# Shaping a helical minibinder against a STAS/SEC14 domain protein

The target was a STAS/SEC14 domain-containing protein from Maricaulaceae bacteria. Its binding site lay across two helices and their adjoining loops, where a 72-residue minibinder presented two helices of its own.

Target sequence: MPLVHKTHDADPVRIETDIHGILTLRLSGELTGEVLRDAAERLVAAGQGRRVTGVLIETIDTSIAYEIADVVSAIEMIMDELSPRRCAHVSHGERTRPYMVMESTARAFAVKLQPFACETEARAWLLQR

Starting binder: SEAEELEELIDRVLDLAERREASADNLRGIVESFERALRLNGFDDEPVRKIIRKARKKRERIIERLERRRRR

Structure prediction before any mutation:
Amino acid sequence: MPLVHKTHDADPVRIETDIHGILTLRLSGELTGEVLRDAAERLVAAGQGRRVTGVLIETIDTSIAYEIADVVSAIEMIMDELSPRRCAHVSHGERTRPYMVMESTARAFAVKLQPFACETEARAWLLQR
Amino acid sequence: SEAEELEELIDRVLDLAERREASADNLRGIVESFERALRLNGFDDEPVRKIIRKARKKRERIIERLERRRRR
Repeated sequence: MPLVHKTHDADPVRIETDIHGILTLRLSGELTGEVLRDAAERLVAAGQGRRVTGVLIETIDTSIAYEIADVVSAIEMIMDELSPRRCAHVSHGERTRPYMVMESTARAFAVKLQPFACETEARAWLLQR
Repeated sequence: SEAEELEELIDRVLDLAERREASADNLRGIVESFERALRLNGFDDEPVRKIIRKARKKRERIIERLERRRRR
């Protein structure tokens, strides 16, 4: 019995890849711990067999229904499996607990994580040498 | 309490960084990141400052352990 992985527009998890090796995770709607774990697993799967140069995580128009430990676990999985040099977090928030946790956790893996309000700037930063 | 949750979170991230044998710069950056976020959110009371002081001490112990490991 296959596990069905929804990829519709209403899906809170959308994943994109590009020719530059940037993996993009777009989150929307209510973010539960289960959604975060599913997102991390799907992002890792999308990166299998690829050279991953960077990760972009977008959280626009989301609501919090997870525990902070869920963020640590999701970031740990992503960083451990994909080993990107840089990770960009695109959001409309000025300051949030999730960013603090993401950036601190990424540092444990020697991954530079920076916040952006603009996806275009984030992508330019991910591609810098 | 929030202070207790913060302490547990910082401990978890520092323990993770030790298992990953993070550089001294990355270990310093972890605590600096928590300090910056807390300052921006207006958390600057004594329980929070005490937690950060404990985190700095733990960070230094980790750095010393990792340096010792790499030299021996």

One target helix contributed Ile68, Ala69, Val72 and Glu76, and the other ran from Arg97 through Met100 and Ser104 to Arg107, Ala108 and Phe109. The site thus mixed nonpolar surface with charged side chains.

Every structure and binding effect described here was predicted by computation, not measured. Each step altered the current lead, the best design up to then, and was compared with it. All substitutions were in the binder.

## Helix 1 opposite Ala108, and the end of helix 2

Step 1 introduced p.Leu16Tyr/p.Ala17Thr/p.Asn41Glu, and predicted affinity was lower. In binder helix 1, Leu16 had rested against target Glu76, Ala108 and Phe109, and Ala17 against Ala108. Asn41, in helix 2, had no stable target partner. The variant could not be placed reliably, and the loss could not be assigned to any one substitution.

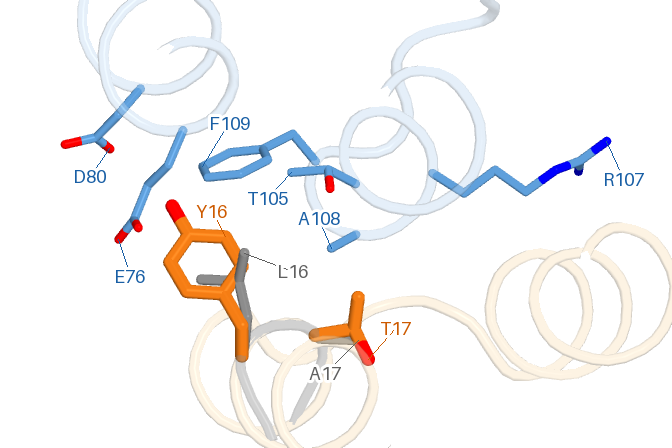
The p.Leu16Tyr/p.Ala17Thr side chains overlaid on the earlier pose near Glu76, Ala108 and Phe109, with old side chains gray, new ones orange and target residues blue. Only one of the repeated predictions is pictured each time, with dashes for its possible hydrogen bonds; the text counts only contacts that most of the models share.

Step 2, p.Ala17Val, was expected to reduce affinity. The alanine methyl group had met target Ala108, whereas valine left the binding geometry uncertain. A branched side chain may have been too bulky for so close an approach.

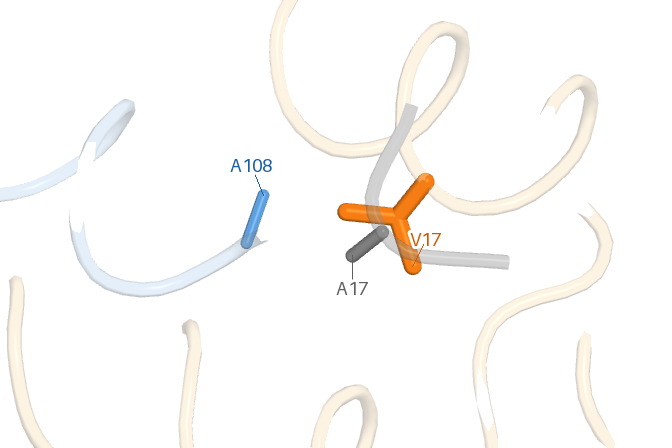
The p.Ala17Val substitution beside target Ala108.

With p.Leu16His in step 3, the modelled interaction got weaker. No dependable arrangement replaced leucine's contacts with target Glu76, Ala108 and Phe109. A rigid, polar ring was probably a poor substitute for an aliphatic chain here. The starting design remained the current lead.

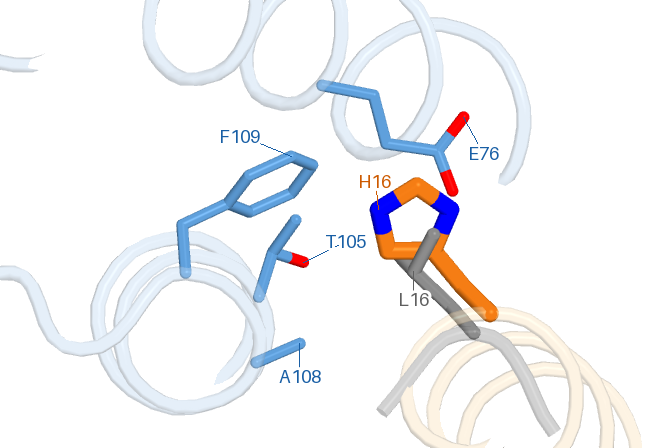
The p.Leu16His substitution with target Glu76, Thr105, Ala108 and Phe109.

Step 4 made p.Asn41Gly, and predicted affinity was much higher. Neither residue held a steady contact with the target, so the effect appeared indirect. Binder Leu9 exchanged target Val101 for Ala69, binder Arg12 formed a salt bridge with Glu76, and binder Asn26 gained a hydrogen bond to Arg107. Glycine allows unusual backbone angles and may have let the end of helix 2 settle differently. This variant became the current lead.

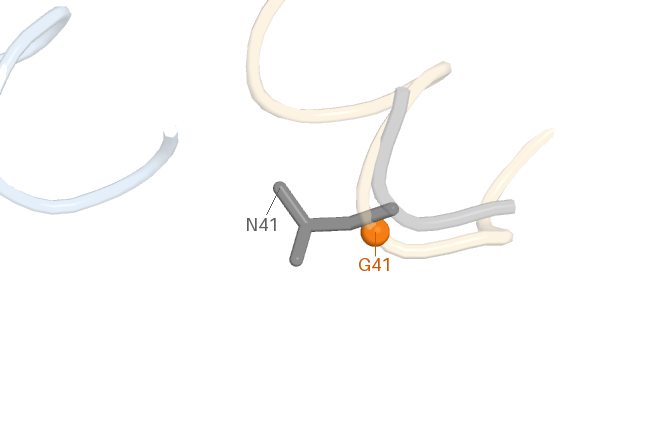
The p.Asn41Gly substitution, with the old binder overlaid on the new pose and no target residue near enough to draw.

## The connecting loop and the faces of both helices

In step 5, p.Ala22Val left predicted binding essentially unchanged. In the binder's loop, alanine had only grazed target Arg107 and Ala108, while valine settled against Ala108. The added contact brought no clear benefit, and the substitution was not kept.

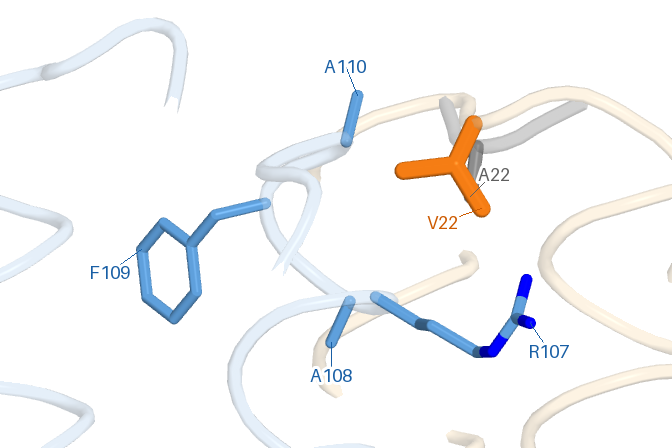
The p.Ala22Val substitution near target Arg107, Ala108, Phe109 and Ala110.

Step 6 combined p.Leu6Phe/p.Gly29Leu/p.Leu40Glu, and predicted binding was greatly reduced. Phe6, like the leucine before it, hardly reached target Arg97. Leu29 gained contact with target Arg107 as binder Ile30 lost it. Leu40 had leaned on target Thr96, but glutamate only skimmed Arg97 and Met100. Trading that nonpolar contact for a charge may have been costly, although the substitutions were not separated.

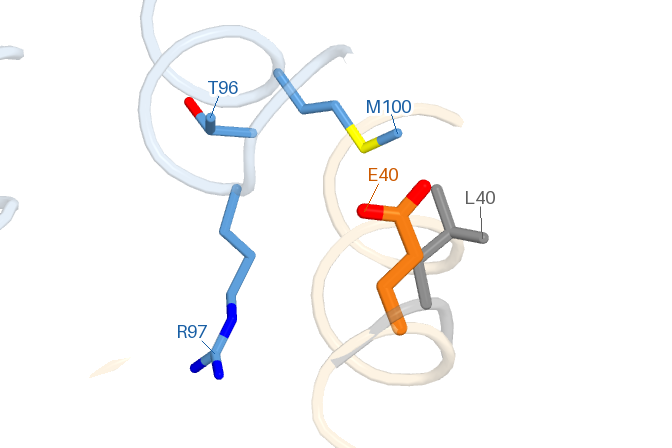
The p.Leu40Glu substitution near target Thr96, Arg97 and Met100.

The modelled interaction got far weaker in step 7, with p.Leu6Ile/p.Ala17Glu/p.Asp25Ser, and no trustworthy complex emerged. Binder Leu6 and Asp25 had made only glancing contact with target Arg97 and Arg107, respectively. Given step 2, a large, charged glutamate facing target Ala108 was a plausible but unproven cause.

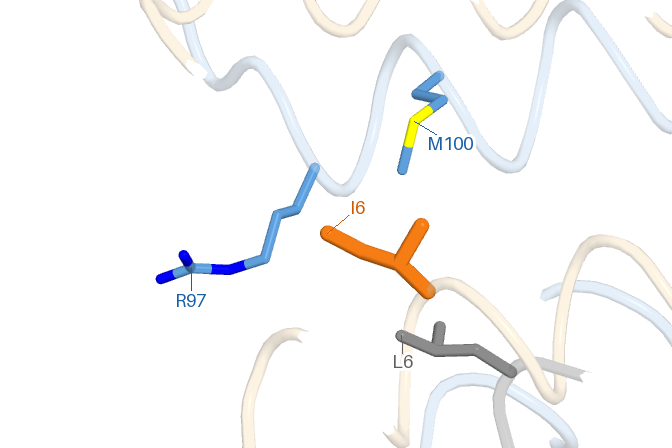
The p.Leu6Ile substitution near target Arg97 and Met100.

Step 8, p.Leu16Met/p.Asp25Leu/p.Ile30Thr, was expected to reduce affinity sharply. The binder shifted, and Met16 reached target Thr105 and Ala108 as well as Glu76 and Phe109. Leu25 lost the aspartate's slight contact with Arg107. Ile30 had lain against target Ser104, Arg107 and Ala108, with a backbone hydrogen bond to Ser104. The smaller, polar threonine still touched Ser104 and hydrogen-bonded to the Ala108 backbone, but gave up Arg107. Poorer nonpolar coverage there may have contributed.

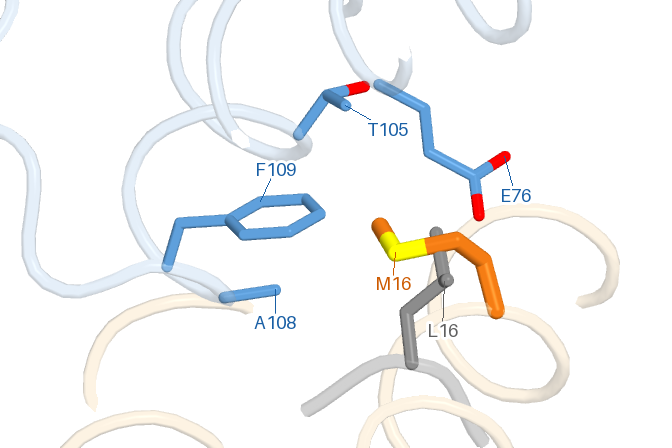
The p.Leu16Met substitution with target Glu76, Thr105, Ala108 and Phe109.

## Helix 1 from Ile68 to Phe109

Predicted affinity stayed about level after p.Leu9Asn in step 9. Leucine had covered target Ile68, Ala69 and Val72, and asparagine retained Ile68 and Ala69. Binder Val13 took over contact with Val72, while binder Arg36 formed a salt bridge with Glu103. These adjustments may have offset the polar replacement, which was not adopted.

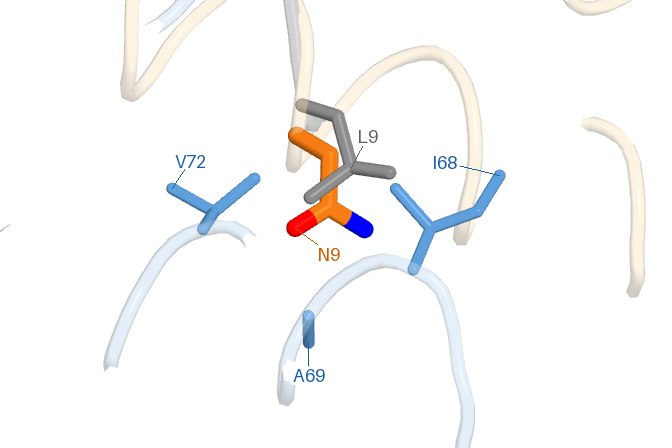
The p.Leu9Asn substitution facing target Ile68, Ala69 and Val72.

Step 10 tested p.Leu16Met alone, and predicted binding improved. Methionine met the same target residues as leucine, Glu76 and Phe109, while contact with Ser104 passed from binder Ile30 to Ser33. The contacts did not explain the gain, though a flexible, unbranched chain may have fitted this surface better than leucine or histidine. The result suggested that the loss in step 8 involved the accompanying substitutions. Met16 joined Gly41 in the current lead.

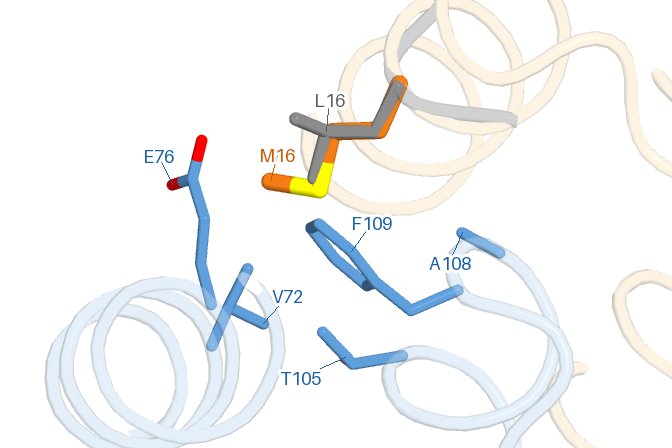
The p.Leu16Met substitution among target Val72, Glu76, Thr105, Ala108 and Phe109.

In step 11, p.Arg20Gln left the modelled interaction about as strong as before. Glutamine preserved arginine's contacts with target Ala108 and Phe109 but lost its salt bridge to Asp80, and binder Val13 gained contact with Val72. The ion pair therefore seemed dispensable, as exposed salt bridges often are. The current lead stayed in place.

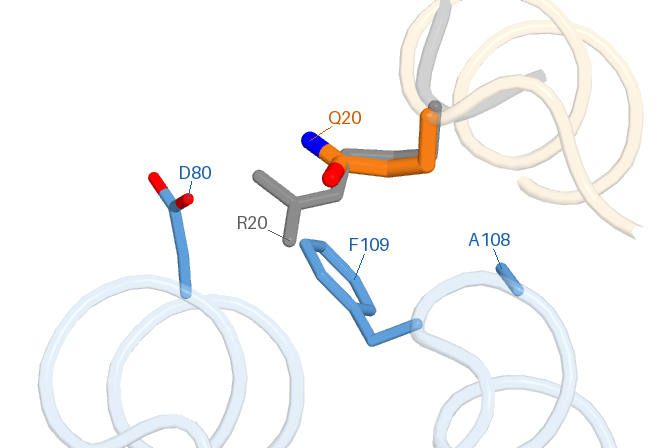
The p.Arg20Gln substitution near target Asp80, Ala108 and Phe109.

## Around Met100, Ser104 and Ala108

Step 12 brought in p.Val13Thr/p.Arg19Ser/p.Ser33Phe, and predicted affinity was far lower. Binder Val13 had loosely bordered target Val72, Ser104, Thr105 and Ala108, and Arg19 had just reached Glu76. Ser33, on helix 2, had nestled against target Met100 and Ser104 and hydrogen-bonded to Glu103. The variant had no credible placement. Phenylalanine may have crowded the space serine occupied, but it was not tested alone.

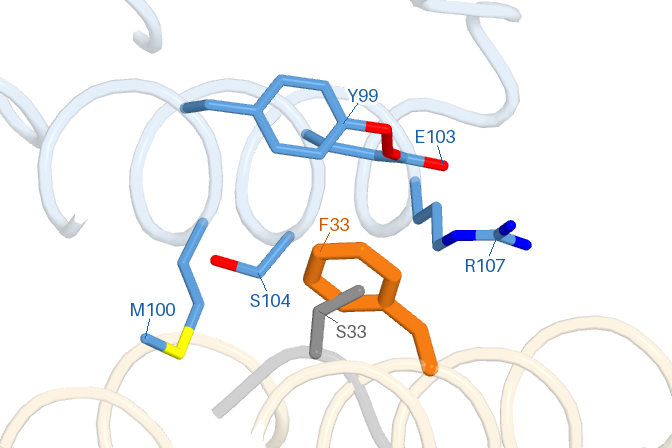
The p.Ser33Phe substitution with target Tyr99, Met100, Glu103, Ser104 and Arg107.

Predicted binding was also strongly reduced by p.Asp25Trp/p.Gly29Ser/p.Arg36Lys in step 13. Trp25 remained marginal to target Arg107, Ser29 made fuller contact with it than glycine had, and Lys36 kept arginine's contact with Met100. Binder Ser33 lost target Ser104, and Leu40 moved from Thr96 to Met100. Binder Arg19 even gained a salt bridge with Glu76, so the mixed contact changes offered no clear explanation.

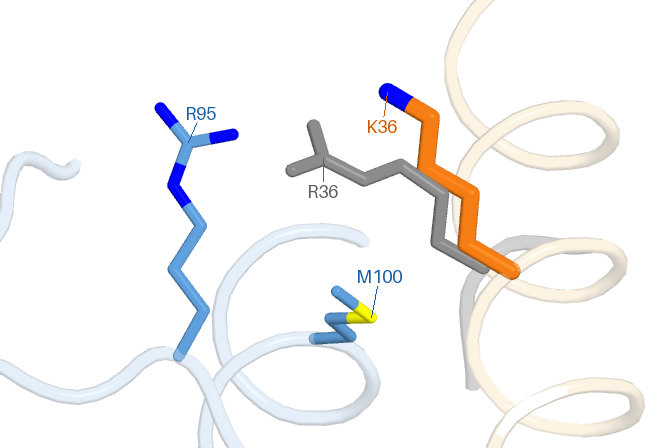
The p.Arg36Lys substitution near target Arg95 and Met100.

Step 14, p.Leu40Val, made the modelled interaction weaker. Leucine had reached from helix 2 to target Thr96 and Arg97, whereas valine held no lasting contact, and a new contact between binder Ala37 and target Met100 did not compensate. Together with the glutamate in step 6, this suggested that position 40 needed both reach and nonpolar character.

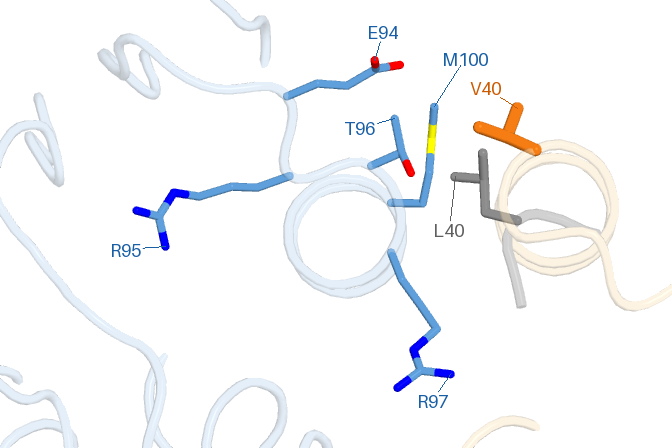
The p.Leu40Val substitution near target Thr96, Arg97 and Met100.

In step 15, p.Ala17Leu was expected to reduce affinity greatly. Alanine's close contact with target Ala108 gave way to a complex that could not be modelled with confidence. Valine and leucine had now each lowered predicted affinity on their own, which pointed to a lack of room for even nonpolar bulk.

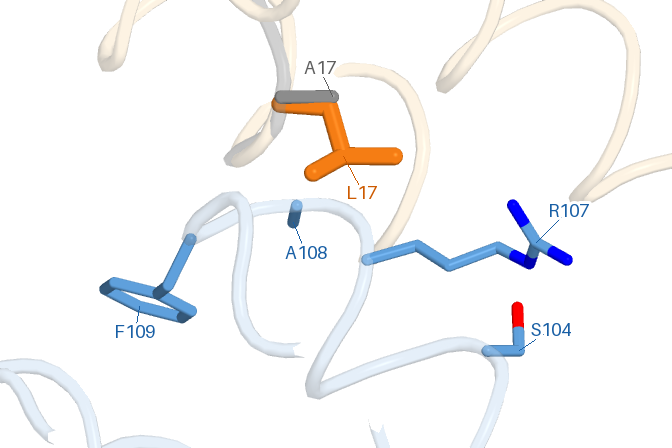
The p.Ala17Leu variant overlaid on the earlier pose, near target Ser104, Arg107, Ala108 and Phe109.

Step 16 made p.Arg36Met, and predicted binding was much the same. Methionine maintained the contact with target Met100 and removed a positive charge from beside target Arg95. That repulsion had apparently cost little, and arginine was retained.

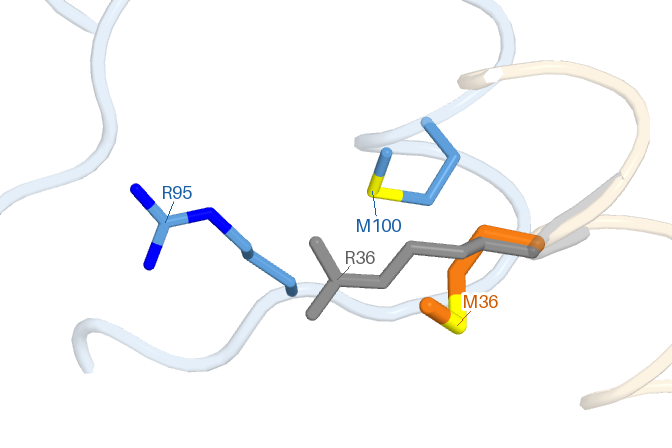
The p.Arg36Met substitution beside target Arg95 and Met100.

With p.Arg36Asp in step 17, predicted affinity was lower. Aspartate also removed the like-charge pairing with target Arg95 and still touched Met100, but binder Phe34 lost contact with Val101. Arginine and methionine both offer a long nonpolar stretch, which may have suited Met100 better than a short, acidic side chain did.

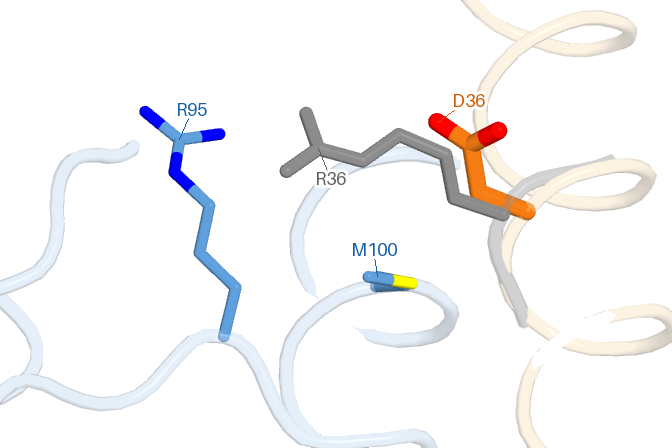
The p.Arg36Asp substitution beside target Arg95 and Met100.

## Contacts with Ile68 and its distant neighbour Ala108

Step 18 combined p.Leu6Met/p.Arg20Asn/p.Ser33Gly and was expected to enhance affinity. Met6 lay against target Ile68, which leucine had only brushed. Asn20 gave up the salt bridge to Asp80, stayed against Phe109 and hydrogen-bonded to the backbone of Ala108. Gly33 lost serine's hydrogen bond to Glu103 and only skimmed Met100 and Ser104, while binder Ile30 lost its backbone hydrogen bond to Ser104. The new contacts may have outweighed these losses, but no single substitution could be credited. All three entered the current lead.

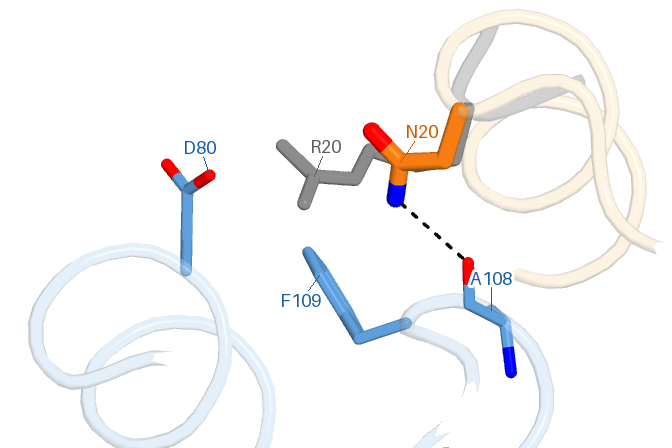
The p.Arg20Asn substitution near target Asp80, Ala108 and Phe109.

In step 19, p.Leu9Ile left predicted affinity roughly unchanged. Isoleucine kept target Ile68 and Ala69 and ceded Val72 to binder Val13, much as asparagine had. The neighbouring valine again seemed able to compensate, and leucine was retained.

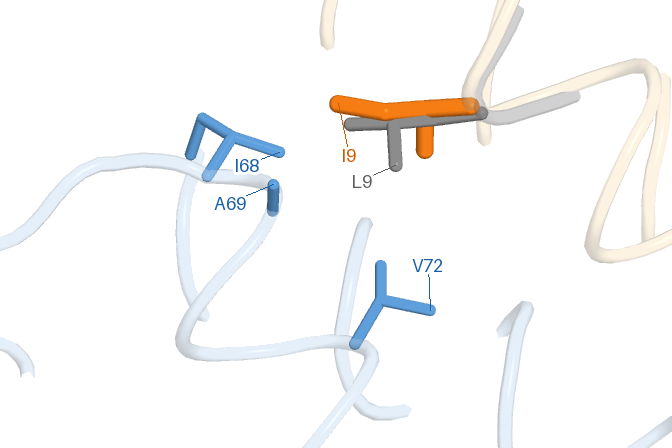
The p.Leu9Ile substitution facing target Ile68, Ala69 and Val72.

## The resulting interface

The best design came from step 18 and carried p.Leu6Met/p.Leu16Met/p.Arg20Asn/p.Ser33Gly/p.Asn41Gly. Its interface was modelled with confidence, and its predicted affinity was far higher than that of the starting binder.

Final binder: SEAEEMEELIDRVLDMAERNEASADNLRGIVEGFERALRLGGFDDEPVRKIIRKARKKRERIIERLERRRRR

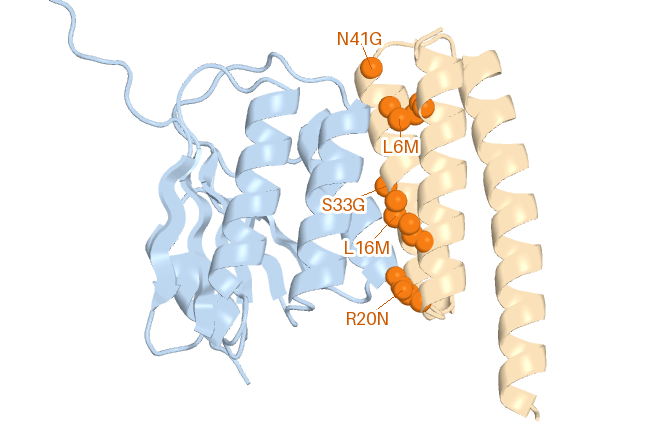
The whole final complex, with the target pale blue, the binder pale orange and side chains that differ from the start shown as orange spheres.

On binder helix 1, the predictions favored a minimal side chain, alanine, at position 17 opposite target Ala108, and flexible methionine at position 16 against Glu76 and Phe109. Met6 and Leu9 covered the patch around target Ile68, although position 9 also tolerated asparagine and isoleucine. Binder Arg12 paired with target Glu76 and Ser73, while position 20 could use a neutral amide beside Ala108 and Phe109 without needing Asp80.

On helix 2, binder Asn26 and Ile30 engaged target Arg107, and Phe34 lay against Val101 and Ser104. The predictions favored a long side chain at position 36 over Met100, leucine at position 40 to reach Thr96 and Arg97, and glycine at position 41, apparently for an indirect effect. They argued against enlarging position 17, placing histidine at 16 or aspartate at 36, and shortening position 40. Bulk at position 33 and polarity at 30 were also suspect, though only on the evidence of combined substitutions.